The surface covered by this antibody Fv is a largely helical, hydrophobic patch, bordered by acidic residues and the target's glutamate-rich tail. The target is a transposon-transfer assisting protein from Bacillota, or possibly one domain of it.

Target sequence: MMDLAMNFDADECLVTAMFDKGNRNDTMEAIDHIIPFLKGDADMIGLVCNTIRKLFCMSDEGYEVFLMDLEEYKMELEEEEEE

Starting design: VH: QITLKESGPTLVKPTQTLTLTCTFSGFSLNTLANRVSWIRQPPGKALEWLASITYKDTNYNNPSLKSRLTVTKDTSKNQVVLTMTNMDPVDTATYYCARRRFRIEGLYVADVWGQGTLVTVSS VL: DIQMTQSPSSLSTSVGDRVTITCRASQGIDKFLAWYQQKPGKAPKLLIYAADRLRSGVASRFSGSGSGTDFTFTISSLQPEDVATYFCQQTLDSFQTFGQGTKLEIK

All interfaces here are generated by a model, and the effects on binding are predicted from them, not measured. H: and L: mark the binder's heavy and light chains, and residues without a prefix belong to the target. Numbering is sequential along each chain. Each round is compared with the parent sequence, the best design up to that point.

At the start, CDR-H3 covers M18, F19 and M44 and shares F37 with the light chain. Polar heavy-chain groups engage D11, D41, D43 and E80.

## Round 1: H:L107K

H:L107K, in CDR-H3, is computed to be unfavorable. The leucine rests against F37, and a charged lysine probably suits that aromatic surface less well. The variant cannot be placed reliably on the target, so its contacts are unknown. The parent sequence stays.

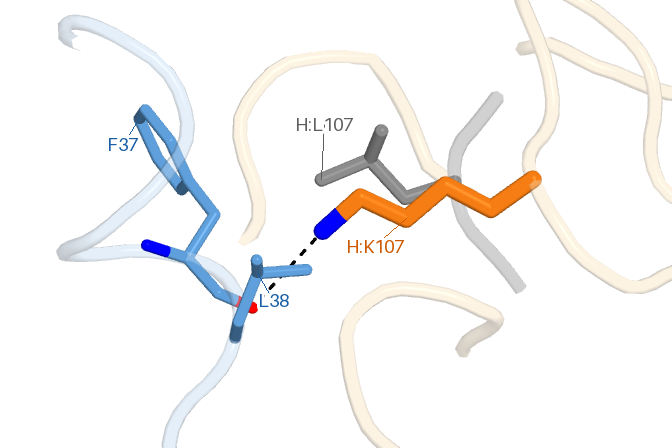
H:L107K beside F37 and L38, with the old side chain in gray, the new one in orange and target residues in blue. Each close-up shows one of several predicted models, with close polar atoms joined by dashes; the text follows the consensus of the predictions, so the two can differ.

## Round 2: H:R99Y and L:F32M

With H:R99Y in CDR-H3 and L:F32M in CDR-L1, the variant is expected to be a much weaker binder. In the parent sequence, H:R99 has no consistent target partner, while L:F32 lies against F37. Losing that aromatic pairing could be costly, but the variant's binding geometry is uncertain and the edits cannot be judged separately. Neither is kept.

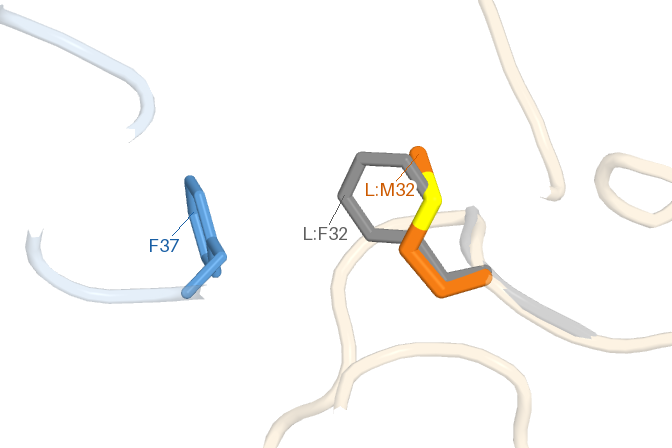
L:F32M next to F37, with the variant laid onto the pose of the parent sequence.

## Round 3: H:I104P

The CDR-H3 edit H:I104P is computed to be favorable and enters the parent sequence. Proline covers M18 and F19 just as isoleucine does, so the contact changes lie elsewhere. H:R99 gains a salt bridge to E80, and L:D30 settles against F37. Meanwhile, H:Y60 loses a hydrogen bond to D43, H:F102 leaves M18, and H:R103 leaves E81. The smaller, more constrained residue may let the loop seat differently.

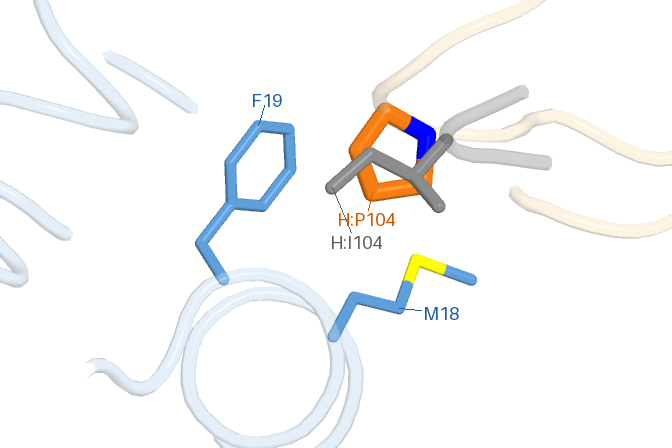
H:I104P with M18 and F19.

## Round 4: H:R99A

H:R99A gives what is expected to be a weaker binder, and it is dropped. Alanine has neither the reach nor the charge for the salt bridge to E80, and L:D30 also comes off F37. H:Y60 regains hydrogen bonding to D43, which apparently does not compensate.

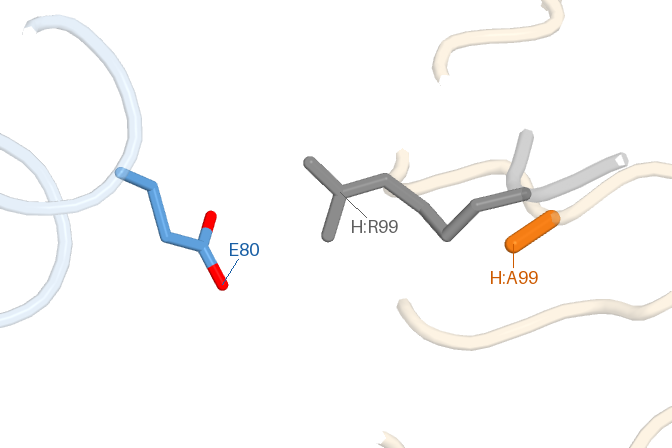
H:R99A and the target's E80.

## Round 5: H:R99H

Histidine at the same position, H:R99H, is also computed to be unfavorable. Shorter than arginine and mostly neutral, it finds no lasting contact to replace the E80 bridge. Packing of H:Y55 on D11 and L:D30 on F37 is lost too, although H:Y60 bonds to D43 again. Both substitutions suggest that a long, positive side chain belongs here, and arginine remains.

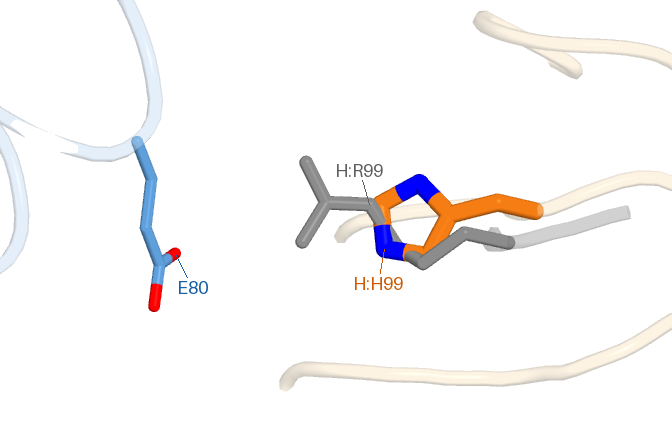
H:R99H shown with E80.

## Round 6: H:R35N

In CDR-H1, H:R35N is computed to be roughly neutral. The salt bridge to D41 disappears, as do hydrogen bonds to D11 from H:Y55 and the H:L32 backbone. However, H:L32 shifts from D43 onto L14, V15 and M44, and this hydrophobic packing may offset the polar losses. The edit is not carried forward.

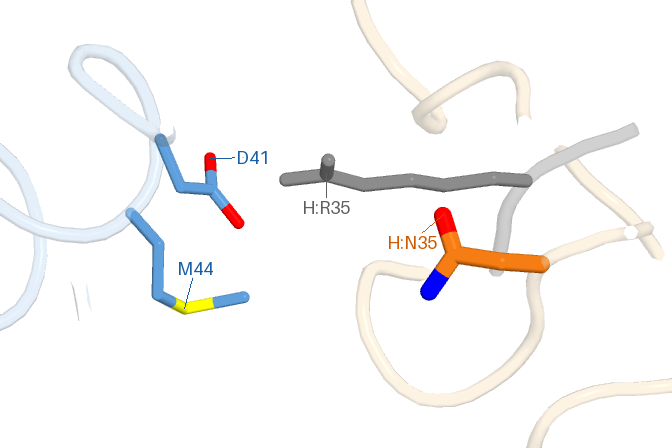
H:R35N near D41 and M44.

## Round 7: H:Y60H and L:S94P

The variant combining H:Y60H in CDR-H2 with L:S94P in CDR-L3 is expected to be a stronger binder, and it becomes the parent sequence. Where tyrosine hydrogen-bonds to D41, histidine leans against D41 and bonds to the G40 backbone. Proline sits against G40, which serine only grazes. H:T58 loses its hydrogen bond to D43.

Glycine leaves the target's backbone exposed, so a closer fit around this loop is a plausible explanation. The gain belongs to the pair, since neither edit is tried alone.

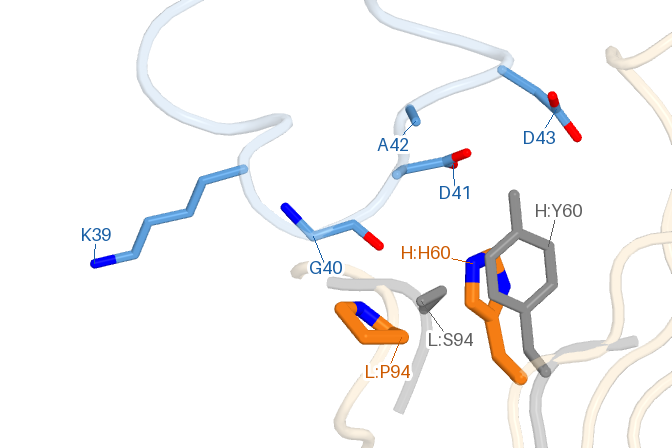
H:Y60H and L:S94P around K39, G40, D41, A42 and D43.

## Round 8: L:F32R

L:F32R is computed to be unfavorable and is set aside. Phenylalanine packs against F37, whereas arginine only brushes I34 and F37. L:D30 also loses F37, and L:P94 loses G40. A flexible, charged side chain appears to be a poor substitute for a nonpolar ring on this patch.

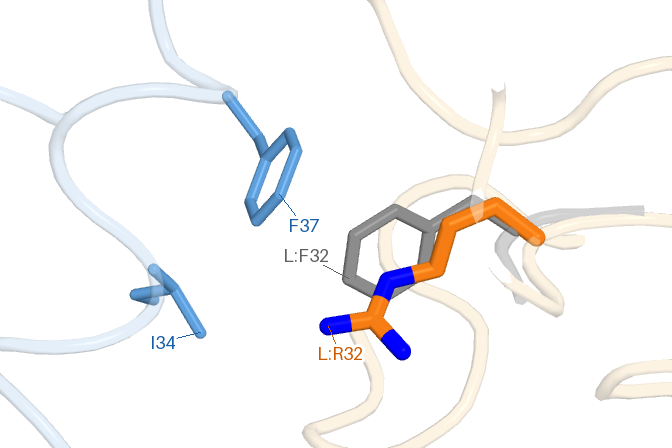
L:F32R beside I34 and F37.

## Round 9: L:L92H

Predicted binding is essentially unchanged by L:L92H in CDR-L3. Histidine takes over the leucine's contact with F37, though L:P94 slips off G40. The position seems to tolerate some polarity when the packing is preserved. The parent sequence keeps leucine.

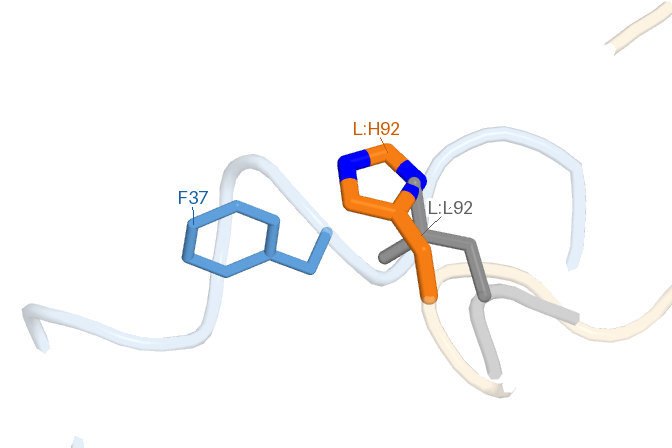
L:L92H with F37.

## Round 10: L:R55Q

The CDR-L2 edit L:R55Q is computed to make little difference and is not retained. Arginine and glutamine both just skim E83, the last residue of the target sequence, so there is no established salt bridge to lose. H:T58 recovers its hydrogen bond to D43 without evident benefit.

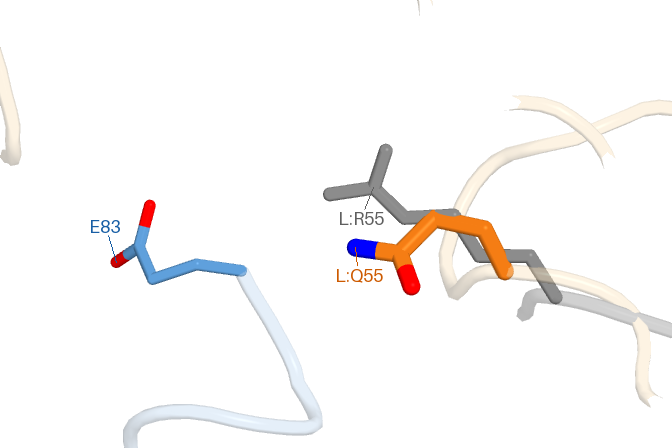
L:R55Q near E83.

## Round 11: H:P104L

With H:P104L, the Fv is expected to be a weaker binder, so proline stays. Leucine still covers M18 and F19, and the contact that disappears is elsewhere, between H:Y55 and D11. The local contacts do not explain the result, though both leucine and isoleucine may be too bulky for the loop to seat well.

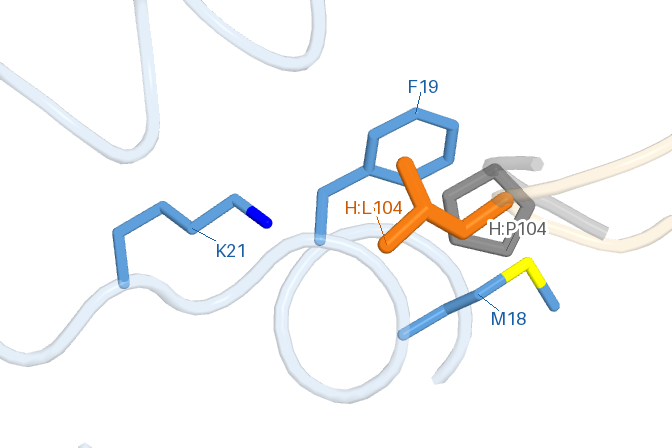
H:P104L among M18, F19 and K21.

## Round 12: H:F102V

H:F102V, in CDR-H3, is computed to be strongly unfavorable. Phenylalanine spans F19, I34, L38 and M44, while valine reaches only M44. L:P94 also loses G40. New contacts from H:T31 to D11 and H:T58 to D43 apparently cannot make up for an underfilled hydrophobic center. Phenylalanine is retained.

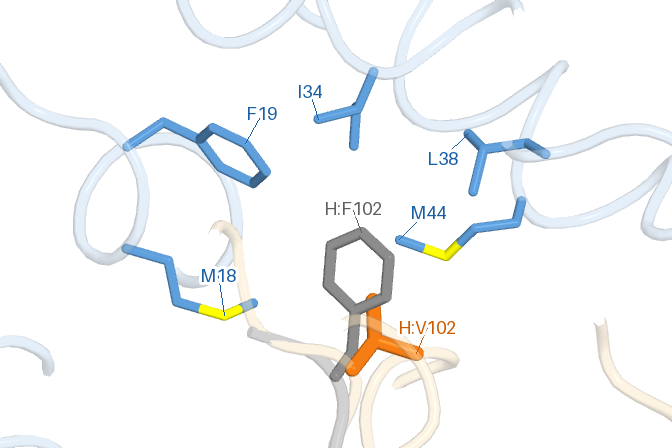
H:F102V surrounded by M18, F19, I34, L38 and M44.

## Round 13: H:P104I and L:F32Y

Pairing H:P104I with L:F32Y yields a design expected to be a far weaker binder, and both edits are discarded. Isoleucine keeps M18 but loses F19, while tyrosine preserves the contact with F37. H:F102 comes off L38 and H:Y55 off D11, as H:T58 regains its bond to D43. Round 3 suggests that isoleucine accounts for some of the cost, but the effect of the added tyrosine hydroxyl is not isolated.

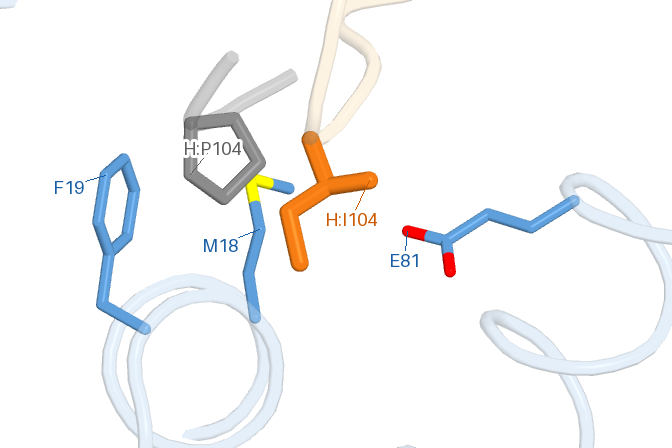
H:P104I with M18, F19 and E81.

## Round 14: H:P104V

The H:P104V variant is expected to bind about as well as the parent sequence, which stays unchanged. Valine holds both M18 and F19, and H:T58 bonds to D43. Because valine matches proline while leucine and isoleucine fall short, compact size looks more important here than proline's rigidity.

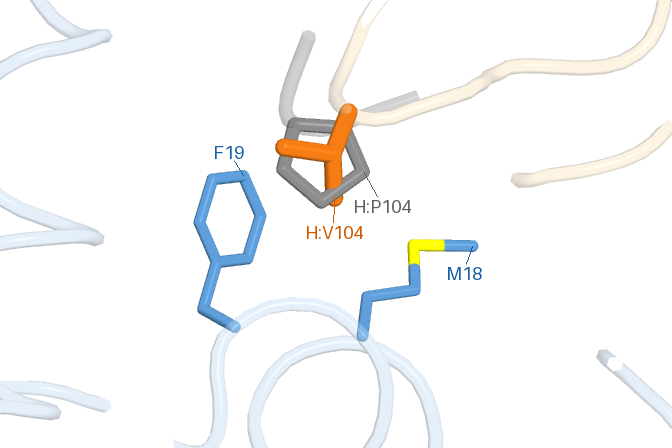
H:P104V beside M18 and F19.

## Round 15: H:L107W

H:L107W is computed to be highly unfavorable and is rejected. In this parent sequence, leucine makes only glancing contact with I34 and F37, and tryptophan packs against both. Yet H:Y108 loses its packing on L38 and H:Y55 on D11, even as the H:T58 bond to D43 returns. The large indole may gain its local contact by displacing other parts of the interface.

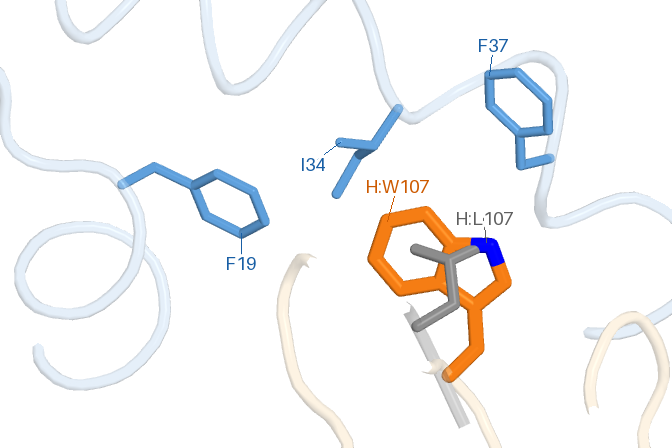
H:L107W with F19, I34 and F37.

## Round 16: H:Y108Q

The design carrying H:Y108Q in CDR-H3 is expected to be a much stronger binder, and the edit is kept. Tyrosine lies against L38 and hydrogen-bonds to D41, whereas glutamine makes no persistent target contact, so the gain is not explained locally.

The new contacts are in CDR-H1. H:F27 packs against E80, the H:S28 backbone hydrogen-bonds to E80, and H:L32 replaces H:T31 on L14. H:L32 gives up D43 and its backbone bond to D11. Removing the bulky ring may allow the heavy chain to settle into a better overall fit.

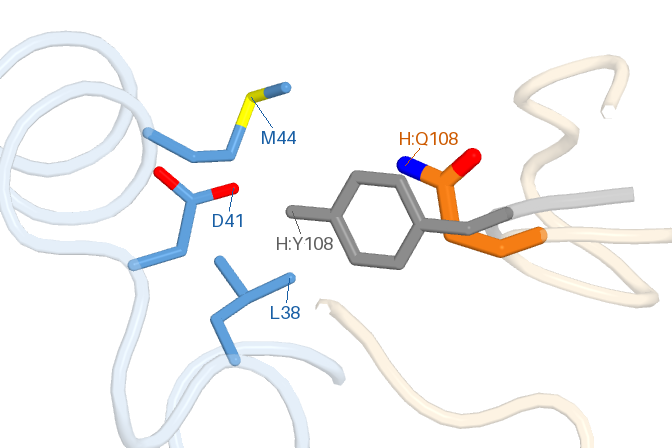
H:Y108Q with L38, D41 and M44.

## The resulting design

The best design overall comes from round 16 and carries H:Y60H, H:I104P, H:Y108Q and L:S94P. Its interface is modelled with confidence, and it is expected to be a much stronger binder than the starting design.

Final sequence: VH: QITLKESGPTLVKPTQTLTLTCTFSGFSLNTLANRVSWIRQPPGKALEWLASITYKDTNHNNPSLKSRLTVTKDTSKNQVVLTMTNMDPVDTATYYCARRRFRPEGLQVADVWGQGTLVTVSS VL: DIQMTQSPSSLSTSVGDRVTITCRASQGIDKFLAWYQQKPGKAPKLLIYAADRLRSGVASRFSGSGSGTDFTFTISSLQPEDVATYFCQQTLDPFQTFGQGTKLEIK

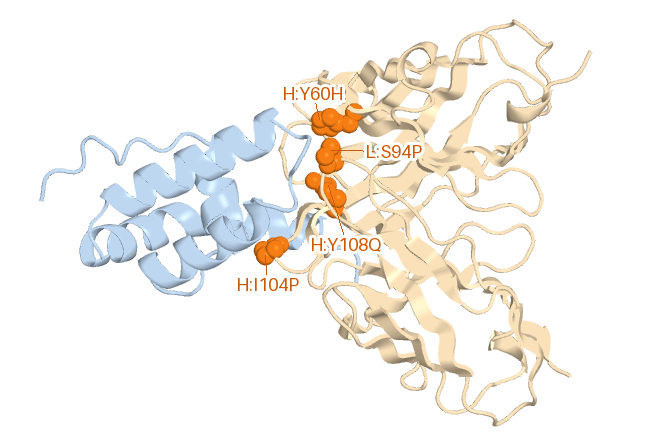
The whole final complex, with the target in pale blue, the binder in pale orange and side chains that differ from the start as orange spheres.

## What this target wants

The predictions favor a hydrophobic center with carefully sized side chains. A large aromatic at H:102 spans M18, F19, I34 and M44, while a compact proline or valine at H:104 covers M18 and F19. Around F37, they favor leucine at H:107 and phenylalanine at L:32.

At the acidic border, they favor arginine at H:99 near E80, although its final contact is a hydrogen bond to that residue's backbone. H:R101 and H:R103 supply salt bridges to the tail, but neither is varied. Histidine at H:60 and proline at L:94 are favored as a pair by the G40 loop, and glutamine is preferred to tyrosine at H:108. H:35, L:55 and L:92 each tolerate the substitution tried.

The predictions argue against lysine or arginine on the F37 patch, tryptophan at H:107, larger aliphatics at H:104, and shortening H:F102 or H:R99. They reward the fit of the whole interface more than extra contact at a single position.